Student: The target is an iron chaperone from Cystobacterineae, possibly a single domain of it, and the binder is a nanobody.

Target sequence: MATKTREPKPIDAYMASLTDPAAKKTLGALRMQLRKLLPGATETISYRMPTFKVDGNAVAGFAFFKTHCGYYPFSGGVVPVLKAELDGYTTSKSGITFLPDEPLPAKLVKKLVQARLAEIATRAKKPAVAKKKALPTRRVTDAAVKRGHRT

Starting nanobody sequence: QVQLVESGGGLVQAGGSLRLSCAASGRTFSIARIGWFRQAPGKERESVAAISWIGGITHYADSVKGRFTISRDNSKNTVYLQMNSLKPEDTAVYYCAAKKPNLDLGESAYNYWGQGTQVTVSS

Predicted complex (target, then binder):
Amino acid sequence: MATKTREPKPIDAYMASLTDPAAKKTLGALRMQLRKLLPGATETISYRMPTFKVDGNAVAGFAFFKTHCGYYPFSGGVVPVLKAELDGYTTSKSGITFLPDEPLPAKLVKKLVQARLAEIATRAKKPAVAKKKALPTRRVTDAAVKRGHRT
Amino acid sequence: QVQLVESGGGLVQAGGSLRLSCAASGRTFSIARIGWFRQAPGKERESVAAISWIGGITHYADSVKGRFTISRDNSKNTVYLQMNSLKPEDTAVYYCAAKKPNLDLGESAYNYWGQGTQVTVSS
């Protein structure tokens, strides 16, 4: 019998609101995979989407937008470093858009999570100025490095 | 680069069965979906069936539901189309096609195509 380790209501309500069966299945599986990759993460809602946070840092989020799903690493630096692995995907610096019945491969999700965790770990070693976080305020063609490193 | 090779076409009597195979090679881990299309003489090419590479989610044209079954064997990188209860109107060249994980589902979204295999159903 599984035991609850946190209050799951925010993402549970989001998942229950999904009416598209493919999206519900695909994002449900993604949620379970993220739980395995991020044990002890806080499952919350940020920007109206399911979000996994570790030590106050958003690591991964996902959503359904009527006809497409999205995955968001909460960094402009993650998608560019995985460009080869993302061949054929519809991407921006902030995320990946995919069809509900074409789920992201488990190995790709693992790489996305690991890249974000590595980025967070690097910044934690060099706290420069008060706990100011870089915001994803520039989503255009600027290099991802400008977004993910100014702290 | 993905290469696709169809096999299993031929001549069959109405009511008969054929099994088409689509063997994929090359960078097959980049495939998001495999589809079967067909083109009868004087008609536009149409989607027949499709299967997602991950999860095995299937789709069928209404004209073939209940008669055709698409399946995959990822250990052999092969997709099958089992065609039962064949009718003369199923006569066509059948194409296997593969798409990357782009957001379109139409014929133009498919990046790689086989050469086609003829299926002829006589009455």

Tutor: All structures and effects on binding here are computed rather than measured, so they may be mistaken.

Student: Numbering sequentially along each chain, what does N102S in the nanobody's CDR3 do?

Tutor: Predicted affinity is essentially unchanged, so the starting design remains the current lead. N102 makes a backbone-to-backbone hydrogen bond with the target's G88, whereas serine only grazes the target's G88, L99 and E102. Neither the asparagine side chain nor that bond seems essential.

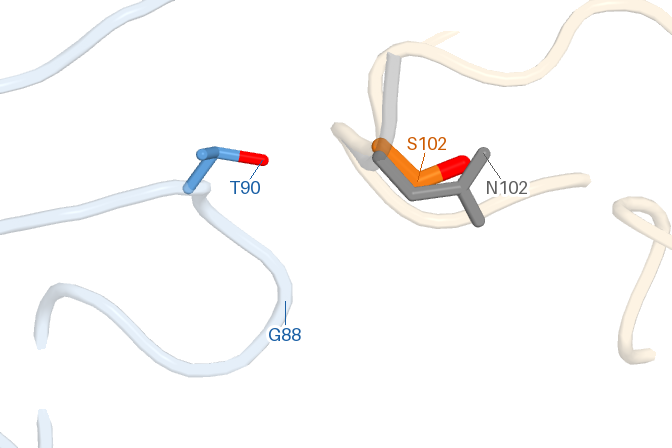
N102S near the target's G88 and T90, with the old side chain gray, the new one orange and target residues blue. These views use one predicted model apiece and draw its polar contacts as dashes; some don't hold up in repeat predictions, and the text doesn't count them.

Student: What about P101L, next door?

Tutor: The modelled interface deteriorates sharply. The binder's P101 rests against G88 and Y89 in a target loop, and with leucine there is no reliable pose from which to read contacts. Proline restricts the backbone, so it may hold CDR3 in a shape that fits this loop. P101 stays.

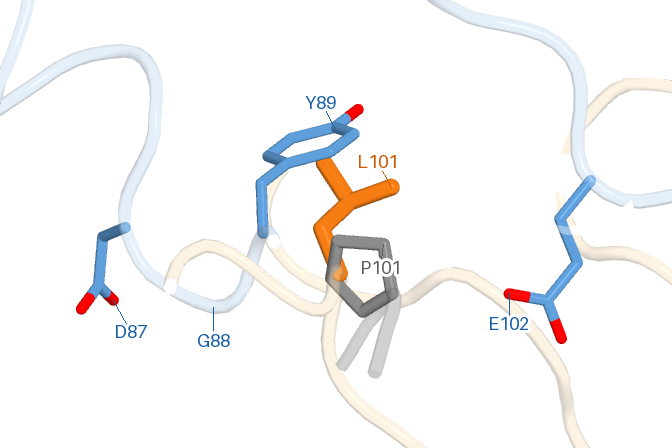
P101L laid onto the earlier design's pose, beside the target's D87, G88, Y89 and E102.

Student: How does L105R, further along CDR3, fare?

Tutor: It is expected to enhance affinity, and this variant becomes the current lead. Leucine lies against the target's L99. Arginine keeps that contact and adds a salt bridge to the target's D101, while the binder's H59 also gains packing against D101. Arginine probably suits the spot because its hydrocarbon stem can cover a nonpolar neighbour while its charged tip reaches an acid.

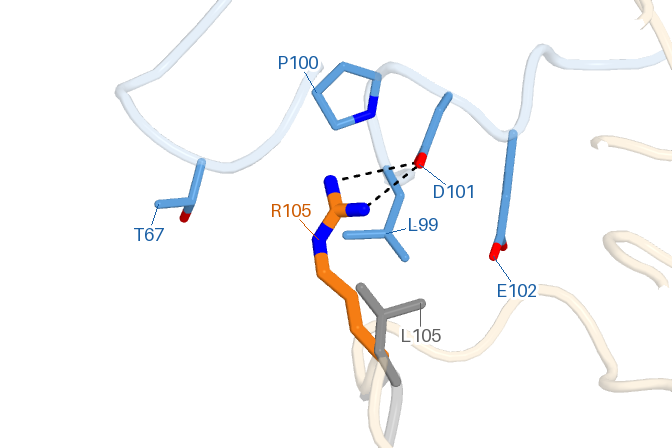
L105R with the target's T67, L99, P100, D101 and E102.

Student: With R105 in place, what happens with A32Y in CDR1?

Tutor: Predicted affinity falls steeply. The small A32 side chain sits against the target's E102, and the tyrosine variant yields no trustworthy pose. A plausible reading is that there is too little room for a ring.

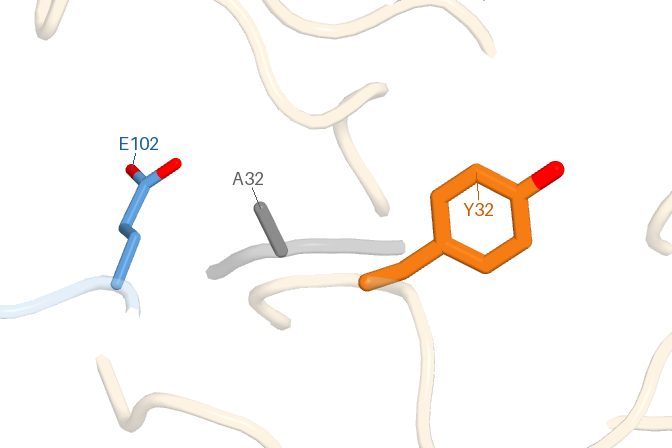
A32Y beside the target's E102.

Student: And A32K, which puts a positive charge near that glutamate?

Tutor: This too is expected to reduce affinity greatly. Lysine still touches the target's E102, reaches its Y89 and P105, and hydrogen-bonds to Y89, but it forms no salt bridge. The added contacts do not explain the decline. Since both larger residues fare badly, I infer that this position needs to be small, and the current lead keeps alanine.

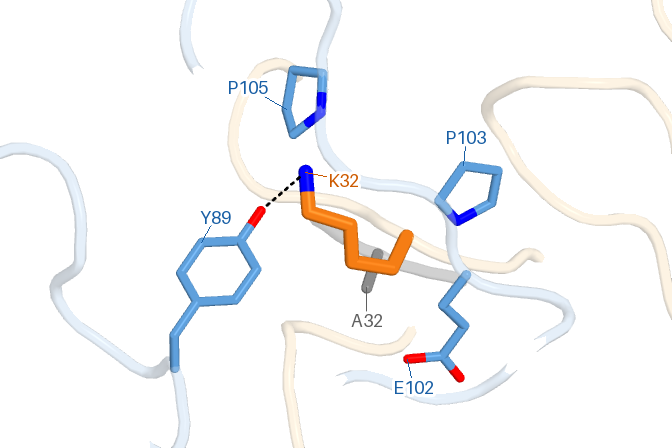
A32K among the target's Y89, E102, P103 and P105.

Student: Moving to CDR2, what does I57Y do?

Tutor: The modelled interface improves, making this the current lead, with R105 carried along. Isoleucine contacts the target's A22 and K25, in a helix, and D101, in a loop. Tyrosine keeps these, extends to P103, and hydrogen-bonds to T26 and the backbone of A22. Elsewhere, the binder's G55 loses a backbone hydrogen bond to K25, and H59 loses its packing against D101. A ring that spans helix and loop, with a hydroxyl to anchor it, apparently outweighs those losses.

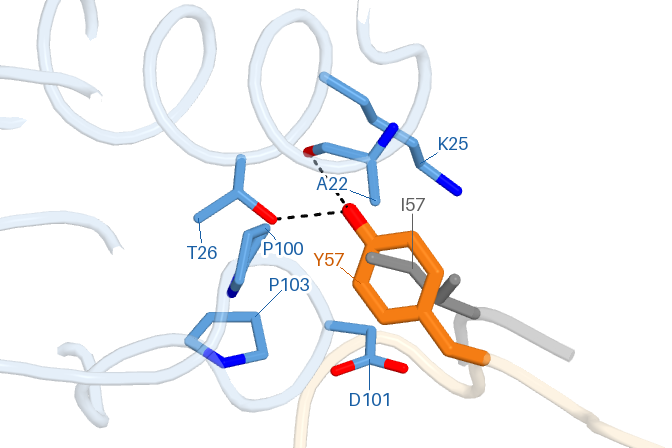
I57Y with the target's A22, K25, T26, P100, D101 and P103.

Student: What comes of L103W in CDR3?

Tutor: Predicted affinity drops a long way. The binder's L103 nestles against the target's H68, T90, T97, F98 and L99. Tryptophan retains H68, T90 and T97 and adds a hydrogen bond to T90, but it loses the hydrophobic F98 and L99. The backbone bond from the binder's N102 to the target's G88 also disappears. The bulky ring probably cannot settle where leucine does, so L103 stays.

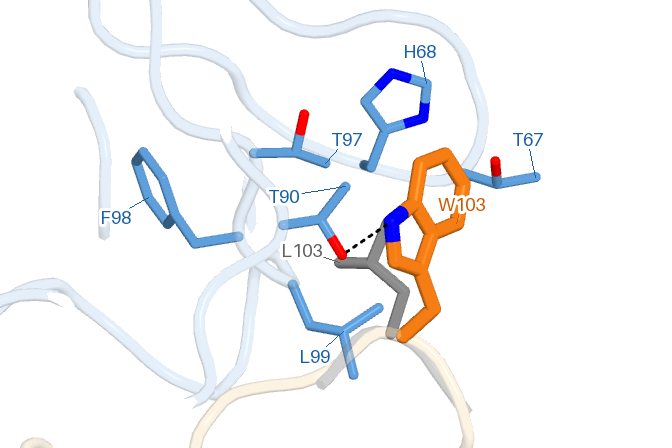
L103W with the target's T67, H68, T90, T97, F98 and L99.

Student: What about tryptophan in CDR2, with Y57W?

Tutor: Expected affinity holds about level, and the current lead keeps tyrosine. Tryptophan gives up tyrosine's hydrogen bonds and its contact with the target's P103, but it still covers A22, K25 and D101 and now meets P21. Its broader face may make up for the missing bonds, which suggests that aromatic packing matters here and the hydroxyl is replaceable.

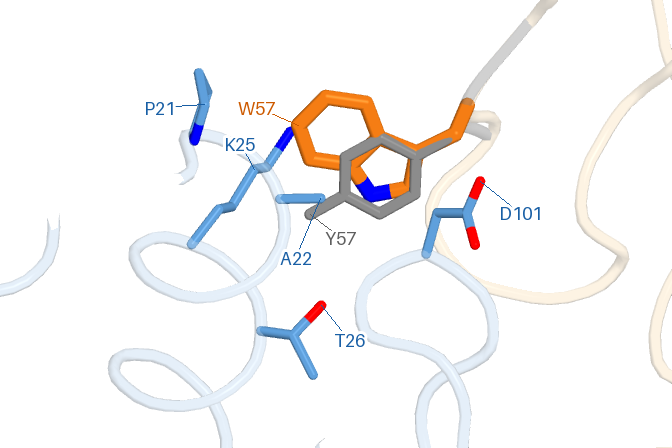
Y57W, with the old binder laid onto the new pose, near the target's P21, A22, K25, T26 and D101.

Student: And Y57R at the same position?

Tutor: That substitution is expected to reduce affinity. Arginine touches the target's A22 and D101 without forming a salt bridge, and it loses K25, P103 and tyrosine's hydrogen bonds. The binder's S52 gains a hydrogen bond to the backbone of D101, evidently not enough to compensate. A flexible cation seems a poor replacement for a ring, especially near the target's positively charged K25. Y57 remains.

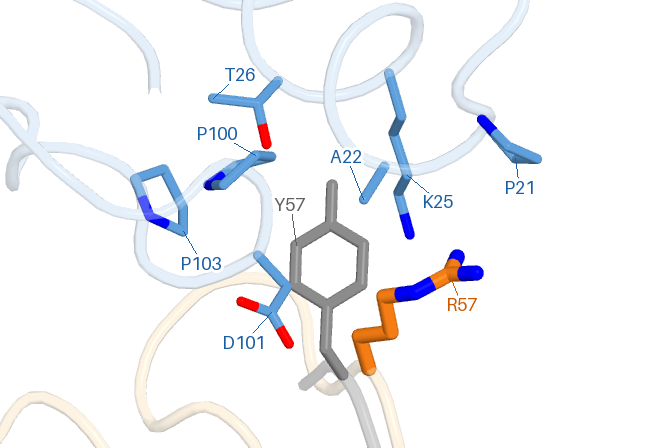
Y57R with the target's P21, A22, K25, T26, P100, D101 and P103.

Student: What is the effect of K99H in CDR3?

Tutor: The modelled interface deteriorates severely. The binder's K99 forms a salt bridge with the target's E102, which the shorter, mostly uncharged histidine hardly reaches. The binder's A32 also loses contact with E102, and N102 loses its backbone bond to the target's G88. Lysine's length and charge appear to secure this part of the interface, so it is retained.

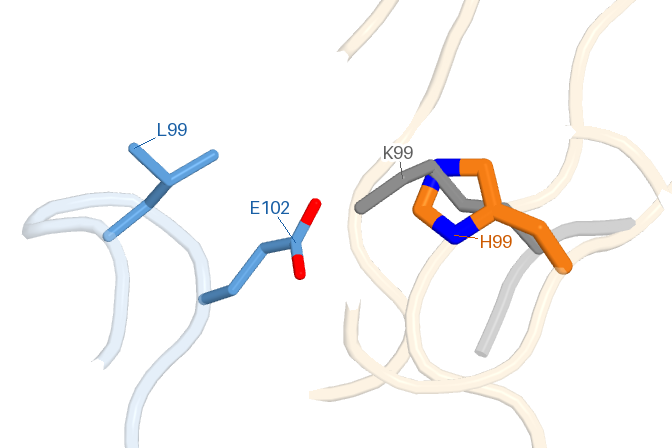
K99H beside the target's L99 and E102.

Student: Back at the binder's L103, how does L103Y do?

Tutor: Predicted affinity falls, though less than with tryptophan. Tyrosine keeps the target's H68 and T97 but loses T90, F98 and L99, and the binder's N102 again lets go of G88. Losing that bond costs little with N102S, so the likelier problem is that neither aromatic residue reaches F98 and L99. The current lead is unchanged.

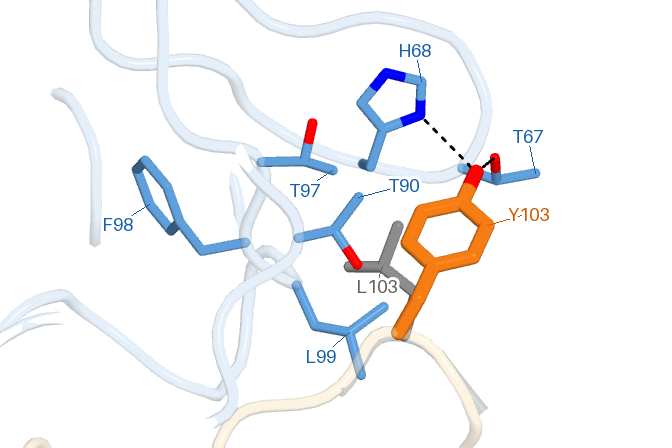
L103Y with the target's T67, H68, T90, T97, F98 and L99.

Student: What does I54K do in CDR2?

Tutor: It is expected to reduce affinity drastically. The binder's I54 lies against the target's P103 and P105. Lysine loses both and only brushes D101, and the nanobody adopts a different pose. Proline rings offer a nonpolar surface with nothing to balance a charge, which may be why lysine fits poorly. The substitution is not carried forward.

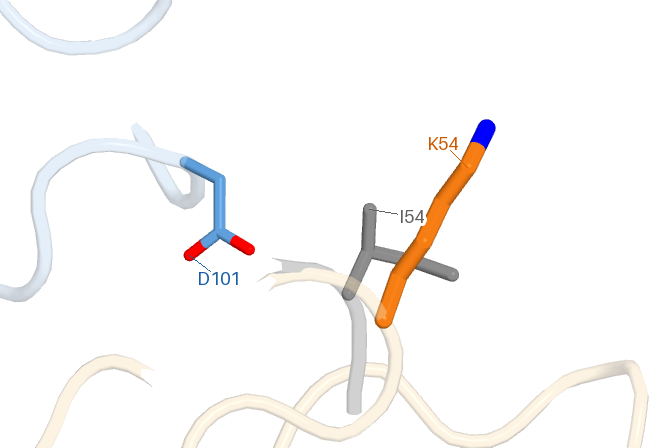
I54K, with the old binder laid onto the new pose, near the target's D101.

Student: And L103M in CDR3?

Tutor: Predicted affinity hardly moves, so leucine stays. Methionine loses the target's T90 but preserves contact with H68, T97, F98 and L99. This supports the earlier inference: a nonpolar, non-aromatic side chain can reach F98 and L99, and those contacts seem to matter more than T90.

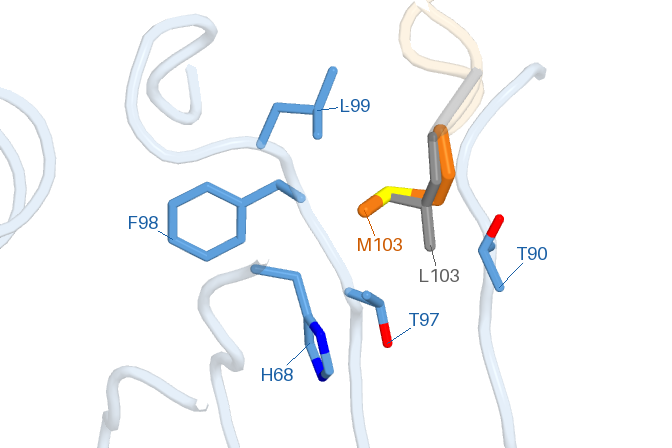
L103M with the target's H68, T90, T97, F98 and L99.

Student: How about R33K in CDR1?

Tutor: The modelled interface is about as good as before. Like arginine, lysine forms salt bridges with the target's D101 and E102 and lies against E102. The binder's K99 also picks up packing against E102. Either long, positive side chain appears to serve this acidic pair, and the current lead keeps R33.

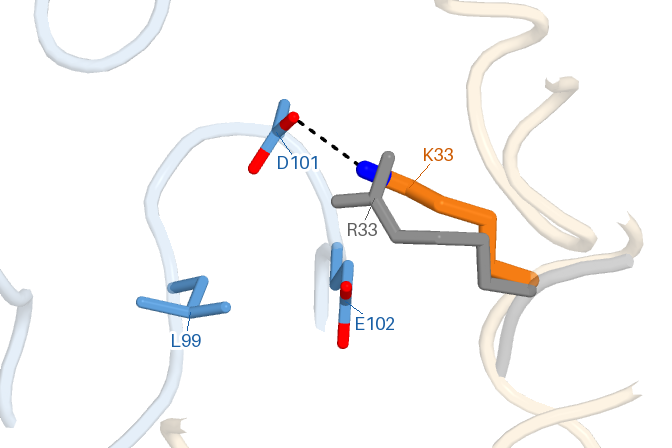
R33K with the target's L99, D101 and E102.

Student: What happens with I54Y in CDR2?

Tutor: Predicted affinity rises, and this variant takes over as the current lead. Isoleucine touches the target's P103 and P105, while tyrosine touches only P105, so the contacts alone do not account for the gain. Aromatic rings often stack favorably on proline, and a better fit against P105 is one possible reason.

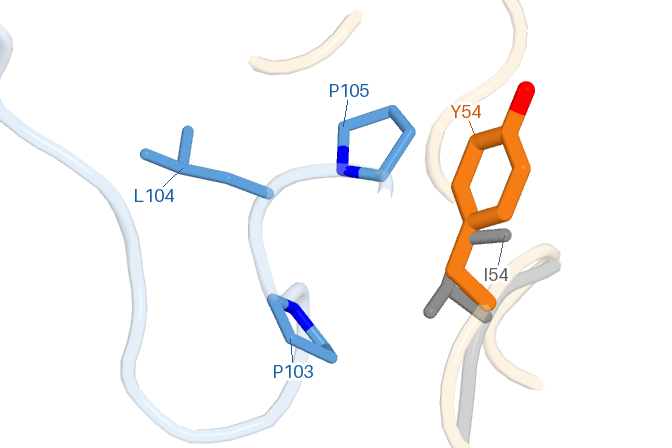
I54Y with the target's P103, L104 and P105.

Student: And from there, Y54M?

Tutor: The modelled interface deteriorates, so tyrosine is kept. Methionine contacts the target's P105 and regains P103, much like the original isoleucine. That fits the idea that a ring against P105 is worth more than an aliphatic chain touching both prolines.

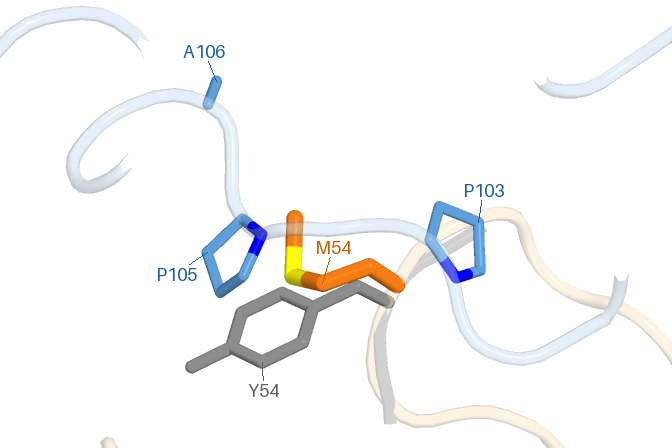
Y54M with the target's P103, P105 and A106.

Student: Which design is best overall?

Tutor: The one carrying I54Y+I57Y+L105R. Its predicted affinity is far higher than that of the starting nanobody, and its interface is modelled with confidence.

Final nanobody sequence: QVQLVESGGGLVQAGGSLRLSCAASGRTFSIARIGWFRQAPGKERESVAAISWYGGYTHYADSVKGRFTISRDNSKNTVYLQMNSLKPEDTAVYYCAAKKPNLDRGESAYNYWGQGTQVTVSS

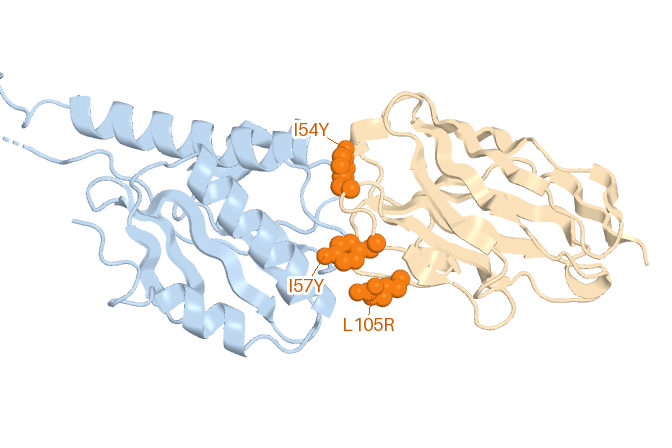
The whole final complex, with the target pale blue, the binder pale orange and the side chains of I54Y+I57Y+L105R as orange spheres.

Student: So what does this target want from a binder?

Tutor: The predictions favor long, positive side chains around the target's acidic D101 and E102. The binder supplies arginine or lysine at 33, lysine at 99 and arginine at 105, which also covers the target's L99. The binder's H59 hydrogen-bonds to D101 and its K100 pairs with the target's D87, though neither position is varied here.

They also favor aromatic rings in CDR2: tyrosine at 54 against the target's P105, and tyrosine or tryptophan at 57 against the helix bearing A22 and K25. In CDR3, binder position 103 does best with leucine or methionine reaching the target's F98 and L99, and position 101 with proline against G88 and Y89. Position 102 tolerates serine, while position 32 in CDR1 is best left as alanine.

The changes to avoid, by these predictions, are bulk at binder position 32, aromatic rings at 103, leucine in place of P101 and histidine in place of K99. Positive charge is disfavored at 32, 54 and 57: it appears to help where it actually pairs with an acid, and merely being near one is not enough.